User: The target is a putative acyltransferase from Ornithobacterium rhinotracheale: MRKVLFIPAKTTYLLRNEILRPGLPIESVHFDGDLAAGTFHLGVFVDDTLACVGSFMLSEFNGTPAYQLRGMATHEKFQQQGLGRLLMEKAEKIVFANDIKSIWCNAREIAVPFYTKLGYHTHGDFFMIEGVGNHVVMAKDL
The starting binder is a nanobody: EVQLVESGGGLVQAGGSLRLSCVASGITISKVVMAWYRQPPGNERDWVATIIGKLTLYADSVKGRFTVSRDNAKNTLYLQMNSLEPEDTATYYCWDLNNDIWGQGTLVTVSS

Predicted structure:
């Protein structure tokens, strides 16, 4: 049984660490903005196991209000099962219902096909984030 | 300092109604994600409802019976509970998700 639930920031830390920052101190996955006004975090649970997380923070994109997606991570045993799509679909409804017209992220290069299938488009060139890897801005108008 | 204080719990017969209140201080409730949870006796805390901006979300077990709302002028979160069932018996907590702060809870007992 799959459920998409709101979770507190600290609930994201284990998956952020294992998937996005393997081998780094747990403090490295405490993101600026995790507790800021308007921020929300979602988790996808499969039979009560937390399998996927994503965080959404108020920001701007091209001079207009937007949500920034950060910390999107799916547990290795649950990848390729549509959990990231399920999380993003819930997030898009939340964002749209709150009169925000776009979501953007600094997408890891390997995740570009995933976001493209969800209707996100690349903006600008790839860039390196030291210690993390190659990224590109991706955004979707809701 | 963020504080959340729930009230409005009590004993009610099945089919009855109650309105719970959660008065907040140290935050502006319209700026954070707020939720109601409940803990039935001897069980884990279960999600009931969430309010974020203009959006309200409900657990399937309470859809159509419970309504979450807020009064921004009073900085107060509400849970209107209608058509109560014995299975709704629990301690109800409000939660400021952004700060991960819980209230002390208010007990609701629904008799058959």
């Amino acid at each position: 049984m799959r459920k998409v639930l709101f979770i507190p920031a600290k609930t994201t830390y284990l998956l952020r660490n294992e998937i996005l920052r393997p081998g780094l101190p747990i403090e490295s996955v405490h993101f600026d903005g995790d507790l800021a006004a308007g921020t929300f975090h979602l988790g996808v649970f499969v039979d009560d196991t937390l399998a996927c997380v994503g965080s959404f923070m108020l920001s701007e994109f091209n001079g207009t209000p937007a949500y920034q997606l950060r910390g999107m991570a799916t547990h290795e045993k649950f990848q390729q099962q549509g959990l990231g799509r399920l999380l993003m679909e819930k997030a898009e409804k939340i964002v749209f219902a709150n009169d925000i017209k776009s979501i953007w992220c600094n997408a890891r290069e390997i995740a570009v096909p995933f976001y493209t299938k969800l209707g996100y488009h690349t903006h600008g060139d790839f860039f390196m984030i030291e210690g993390v890897g190659n990224h590109v801005v991706m955004a979707k108008d809701l | 300092e963020v504080q959340l204080v729930e009230s409005g719990g009590g004993l009610v017969q099945a089919g009855g109604s109650l309105r719970l209140s959660c008065v907040a201080s140290g935050i502006t409730i319209s700026k954070v994600v707020m939720a109601w949870y409940r803990q039935p006796p001897g069980n884990e805390r279960d999600w009931v409802a969430t309010i974020i901006g203009k959006l309200t979300l409900y657990a399937d077990s309470v859809k159509g019976r419970f309504t979450v709302s807020r009064d921004n002028a009073k900085n107060t979160l509400y849970l209107q509970m209608n058509s109560l069932e014995p299975e709704d018996t629990a301690t109800y907590y409000c939660w400021d998700l952004n700060n991960d702060i819980w209230g002390q809870g208010t007990l609701v007992t629904v008799s058959s």
Where do they meet?

Model: The site includes a hydrophobic patch formed by target Phe6 and Phe40 on strands and Ile94 and Ala97 on a helix. Target Pro8, Lys10, Lys90, Asn98, Asp99 and the loop from Asp34 to Thr39 lie around it. The nanobody engages mainly through its CDR2 and CDR3 loops, and numbering is sequential along each chain. All structures and binding outcomes here are computed rather than measured.

User: Binder Leu57, in CDR2, rests against target Phe6. I claim the Leu57Phe mutant binds about as well as the parent, meaning the best design so far. True or false?

Model: False; it is predicted to bind worse. No reliable pose emerges, so its contacts are unknown. A rigid aromatic ring may fit poorly where leucine sits.

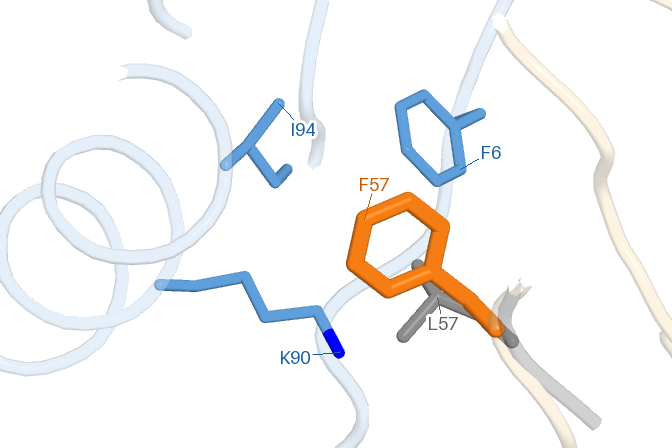
Leu57Phe with target Phe6, Lys90 and Ile94, showing the old side chain in gray, the new one in orange and target residues in blue. In every panel, a dashed line is a polar contact in that particular model; the discussion ignores those that don't recur across predictions.

User: Binder Lys54, in CDR2, makes a salt bridge with target Asp99 and a backbone hydrogen bond to target Asn98. Suppose Lys54Gly is introduced. What happens?

Model: Binding is expected to weaken. The mutant's placement is uncertain, but removing the whole side chain may cost useful surface and loosen the loop.

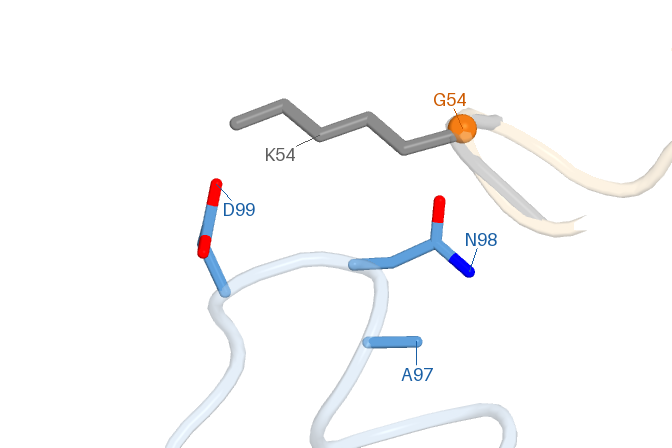
Lys54Gly laid onto the parent's pose, with target Ala97, Asn98 and Asp99.

User: Does Lys54Thr, replacing that same salt-bridging lysine, push affinity up or down?

Model: Down, in the prediction, with no dependable pose. Threonine is short and polar, so it may offer neither lysine's reach toward target Asp99 nor enough nonpolar surface to compensate.

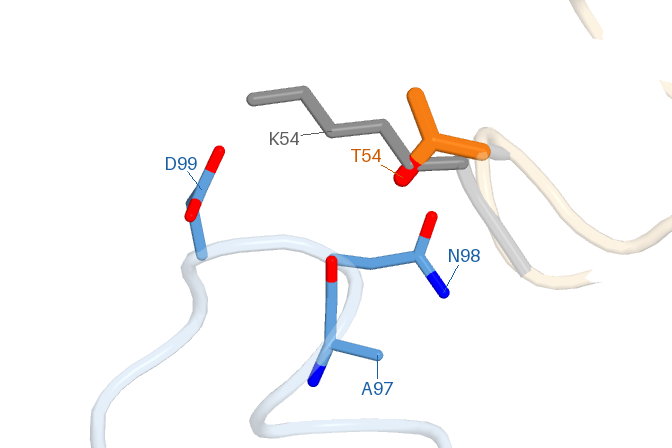
Lys54Thr superimposed on the parent's pose, with target Ala97, Asn98 and Asp99.

User: Binder Gly53, in CDR2, only grazes target Asn98. My colleague thinks Gly53Pro binds more poorly than the parent. Is that so?

Model: Yes, the prediction agrees with your colleague. The new contacts are unresolved. Proline forbids many backbone angles open to glycine, so it could distort the turn between binder Ile52 and Lys54, which both hydrogen-bond to target Asn98.

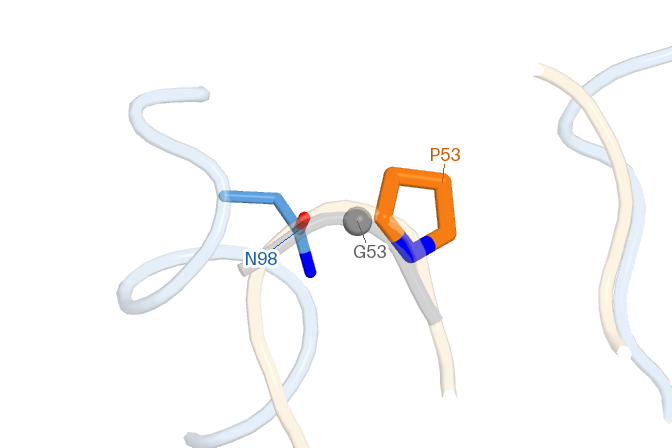
Gly53Pro laid onto the parent's pose, beside target Asn98.

User: In CDR3, binder Asp100 lies against target Pro8 and forms a salt bridge with target Lys10. Is binding diminished in the Asp100Asn mutant?

Model: Yes, predicted binding is diminished, and the complex is not modelled with confidence. Asparagine keeps roughly the same size but drops the charge, which suggests that the attraction to target Lys10 matters.

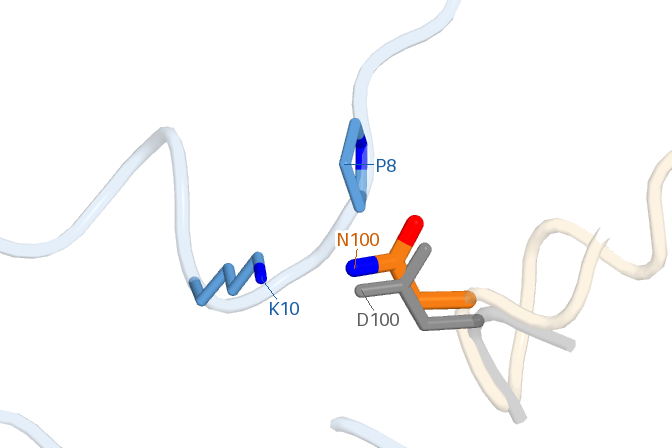
Asp100Asn with target Pro8 and Lys10.

User: Binder Trp95, in CDR3, also contacts target Pro8. Would Trp95Asp outcompete the parent?

Model: No, it is predicted to lose. There is no trustworthy pose to inspect, but aromatic faces generally pack well against proline. A small, charged aspartate probably gives up that packing and is costly to bury.

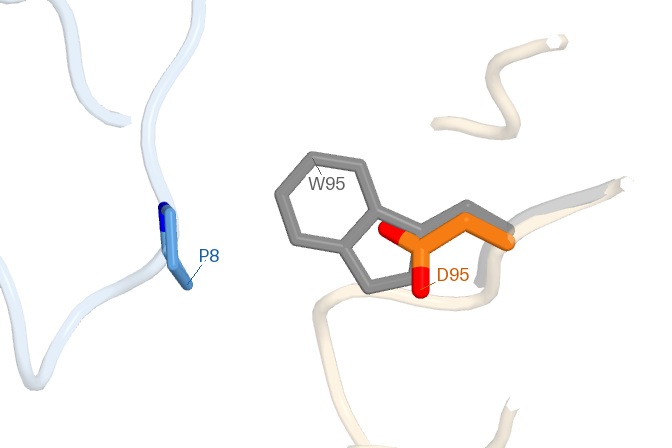
Trp95Asp overlaid on the parent's pose, with target Pro8.

User: Binder Ile52, in CDR2, nestles among target Phe6, Phe40 and Ile94, with a backbone hydrogen bond to target Asn98. Ile52Ala and the parent bind about equally: true or false?

Model: False; computed binding is worse. Its contacts cannot be assigned, though alanine's lone methyl group likely leaves a gap over the hydrophobic patch.

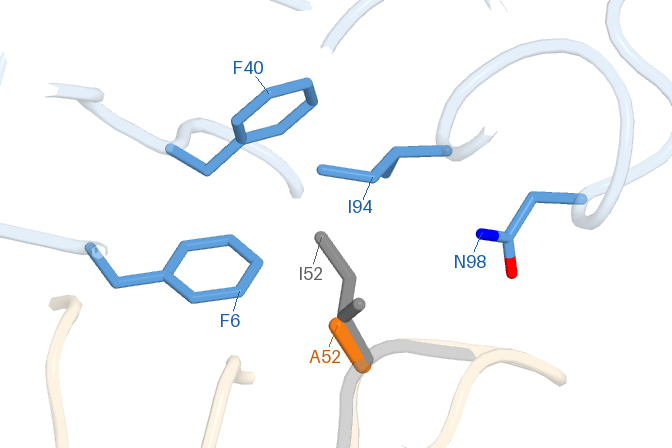
Ile52Ala laid onto the parent's pose, with target Phe6, Phe40, Ile94 and Asn98.

User: Suppose Leu57Trp replaces the binder leucine that touches target Phe6. What happens to binding?

Model: It is predicted to weaken, and no convincing arrangement of the chains appears. Together with the phenylalanine result, this hints that large rings are hard to accommodate here.

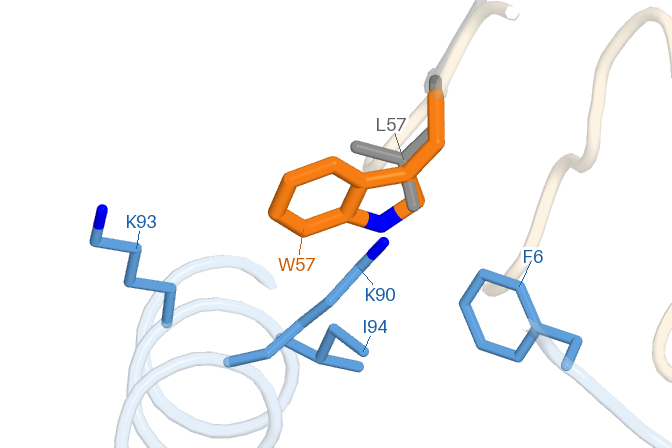
Leu57Trp with target Phe6, Lys90, Lys93 and Ile94.

User: Binder Leu97 reaches target Phe6 from CDR3. In your opinion, does Leu97Phe move affinity up or down?

Model: Down, as modelled. The pose is too uncertain to show why. Two phenylalanines can pack favorably, but this space may suit a branched leucine better than a larger, flat ring.

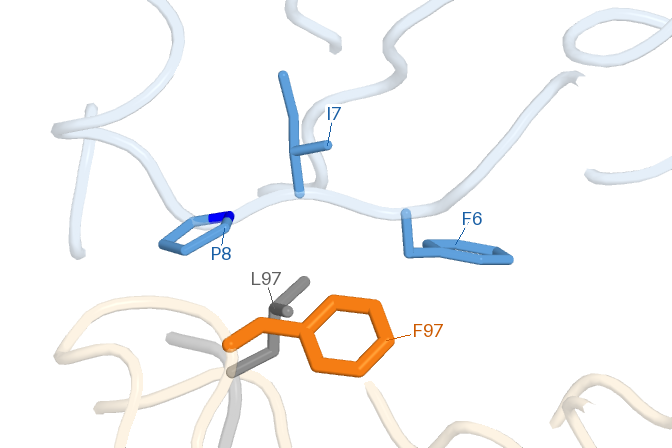
Leu97Phe with target Phe6, Ile7 and Pro8.

User: Back at binder Leu57, against target Phe6, my colleague expects Leu57Tyr to bind more poorly than the parent. Do you agree?

Model: Yes, that is the prediction, again without a reliable pose. Tyrosine's hydroxyl does not rescue the ring, so the bulk or shape shared by all three aromatics is the likely problem.

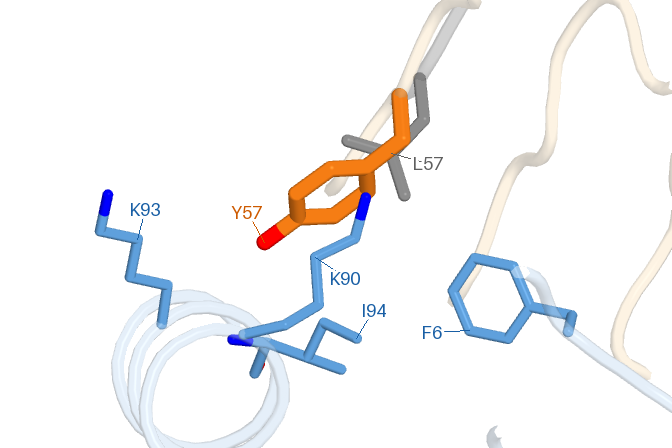
Leu57Tyr with target Phe6, Lys90, Lys93 and Ile94.

User: Lys54Arg changes the binder lysine that contacts target Asn98 and Asp99. Is binding diminished?

Model: No, predicted binding is about the same, and the parent stays. Arginine retains both the backbone hydrogen bond to target Asn98 and the salt bridge with target Asp99. One long, positive side chain apparently stands in for another.

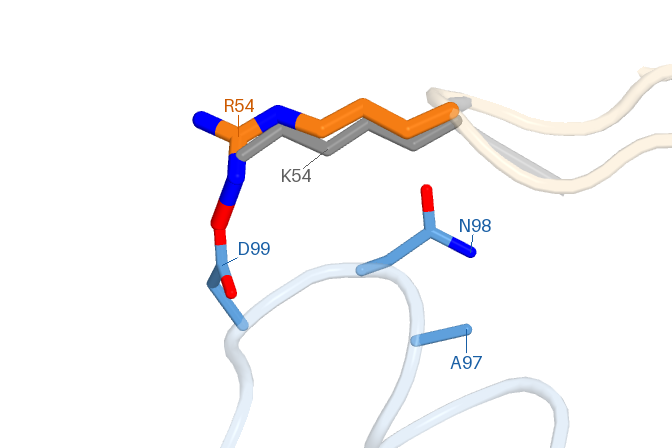
Lys54Arg with target Ala97, Asn98 and Asp99.

User: Binder Val33, in CDR1, lightly brushes target Phe6, Thr39 and Phe40. Would Val33Arg outcompete the parent?

Model: No, it is expected to lose. Where the arginine ends up is unclear, but a long, charged side chain probably crowds this largely hydrophobic spot.

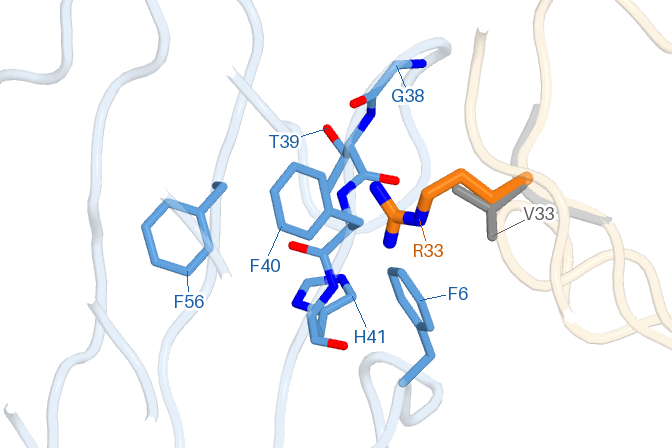
Val33Arg laid onto the parent's pose, with target Phe6, Gly38, Thr39, Phe40, His41 and Phe56.

User: Lys54Ile puts a hydrophobic residue in place of the binder lysine paired with target Asp99. I claim mutant and parent bind about equally. True or false?

Model: True, they are predicted to be about equal, and the edit is not carried forward. The salt bridge goes, but isoleucine keeps the backbone hydrogen bond and lies against target Ala97 and Asn98. Charge thus seems dispensable if packing replaces it, which glycine and threonine presumably cannot manage.

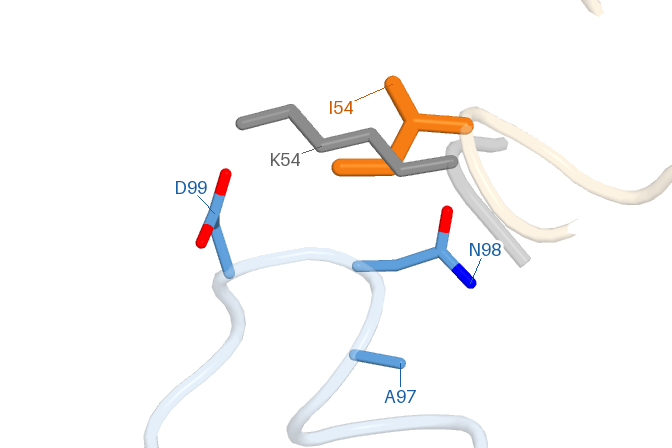
Lys54Ile with target Ala97, Asn98 and Asp99.

User: Binder Leu55, in CDR2, sits on target Ile94 and Ala97. What happens if Leu55Phe is introduced?

Model: Binding is predicted to improve, and this mutant becomes the parent. Phe55 keeps target Ile94 and trades the contact with target Ala97 for Phe6 and Lys90. The larger ring plausibly spans the target's helix and strand, covering more of the hydrophobic patch.

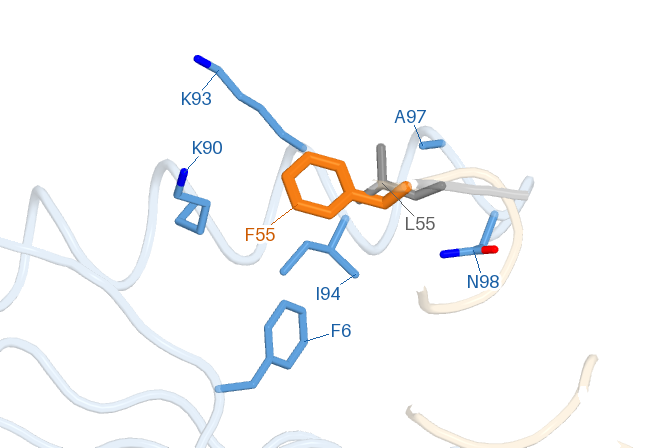
Leu55Phe with target Phe6, Lys90, Lys93, Ile94, Ala97 and Asn98.

User: In this parent, binder Leu57 only skims target Val4 and Lys90. Does Leu57Glu push affinity up or down?

Model: Up, by a large predicted margin, so Glu57 joins Phe55 in the parent. The glutamate forms a salt bridge with target Lys90, and turning a marginal contact into a charge pair likely explains much of the gain. Whether it depends on Phe55 is untested.

Contacts also shift elsewhere. Binder Lys31, Phe55 and Asp100 gain packing against target Ala37, Ala97 and Pro8, respectively. Binder Trp47 loses its contact with target Leu5, and binder Asn98 loses its hydrogen bond to the backbone of target Ala36.

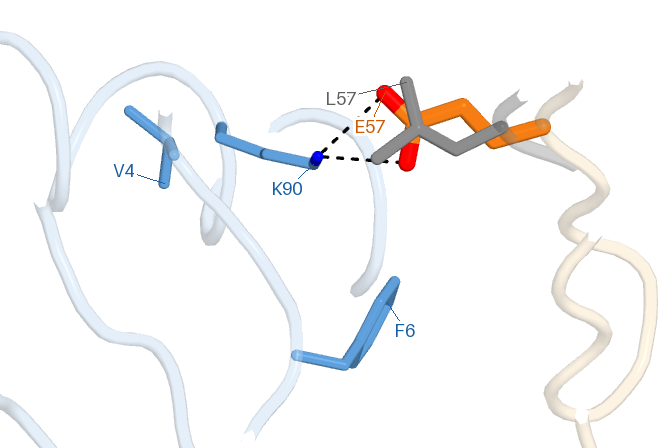
Leu57Glu with target Val4, Phe6 and Lys90.

User: Binder Asn99, in CDR3, has only a glancing contact with target Leu35. My colleague thinks Asn99Arg binds more poorly than the parent. Is that true?

Model: No, it is predicted to bind more strongly, and the edit is kept. Arg99 lies against target Leu35 and hydrogen-bonds to its backbone. Arginine's length and hydrogen-bond donors probably let it grip a loop that asparagine hardly reaches. Binder Leu97 also gains contact with target Pro8, and binder Asn98 forms a backbone-to-backbone hydrogen bond with target Ala9.

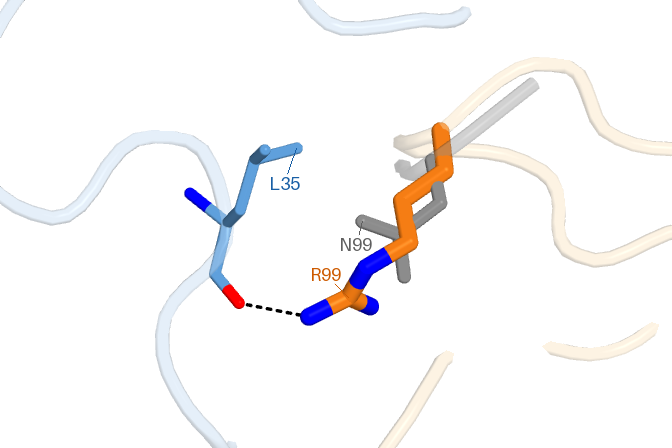
Asn99Arg with target Leu35.

User: Which design is best overall?

Model: The one carrying Leu55Phe, Leu57Glu and Asn99Arg. It is predicted to bind far better than the start, with a confidently modelled interface.
Its sequence is: EVQLVESGGGLVQAGGSLRLSCVASGITISKVVMAWYRQPPGNERDWVATIIGKFTEYADSVKGRFTVSRDNAKNTLYLQMNSLEPEDTATYYCWDLNRDIWGQGTLVTVSS

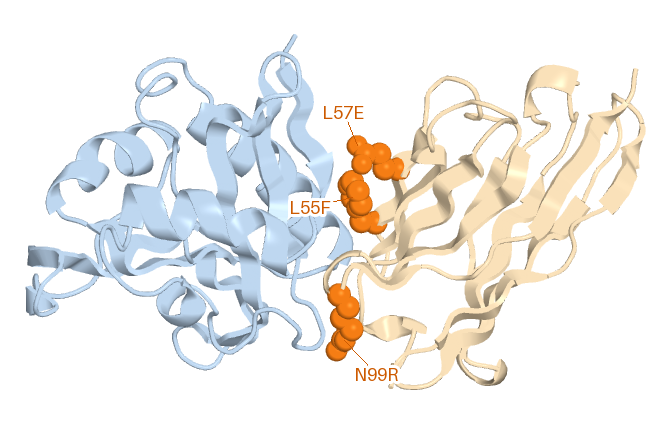
The whole final complex, with the target in pale blue, the binder in pale orange and side chains that differ from the start as orange spheres.

User: What does this target want from a binder?

Model: The predictions favor a closely fitted hydrophobic center with polar partners around it. Binder Val33, Thr50, Ile52, Phe55 and Leu97 surround target Phe6, while binder Trp95 covers target Pro8. Among the residues tried, the binder does best with branched aliphatic side chains at 33, 52 and 97 and aromatic ones at 55 and 95.

Around that center, they favor acidic residues at binder 57 and 100, facing target Lys90 and Lys10, and arginine at binder 99 to reach target Leu35. Binder 54 accepts lysine, arginine or isoleucine, apparently through either a salt bridge or packing.

In the binder, the predictions argue against aromatics at 57, phenylalanine at 97, arginine at 33, aspartate at 95, alanine at 52, proline at 53, glycine or threonine at 54, and neutral asparagine at 100. Those mutants lack reliable poses, so their ranking is clearer than the structural reasons for it.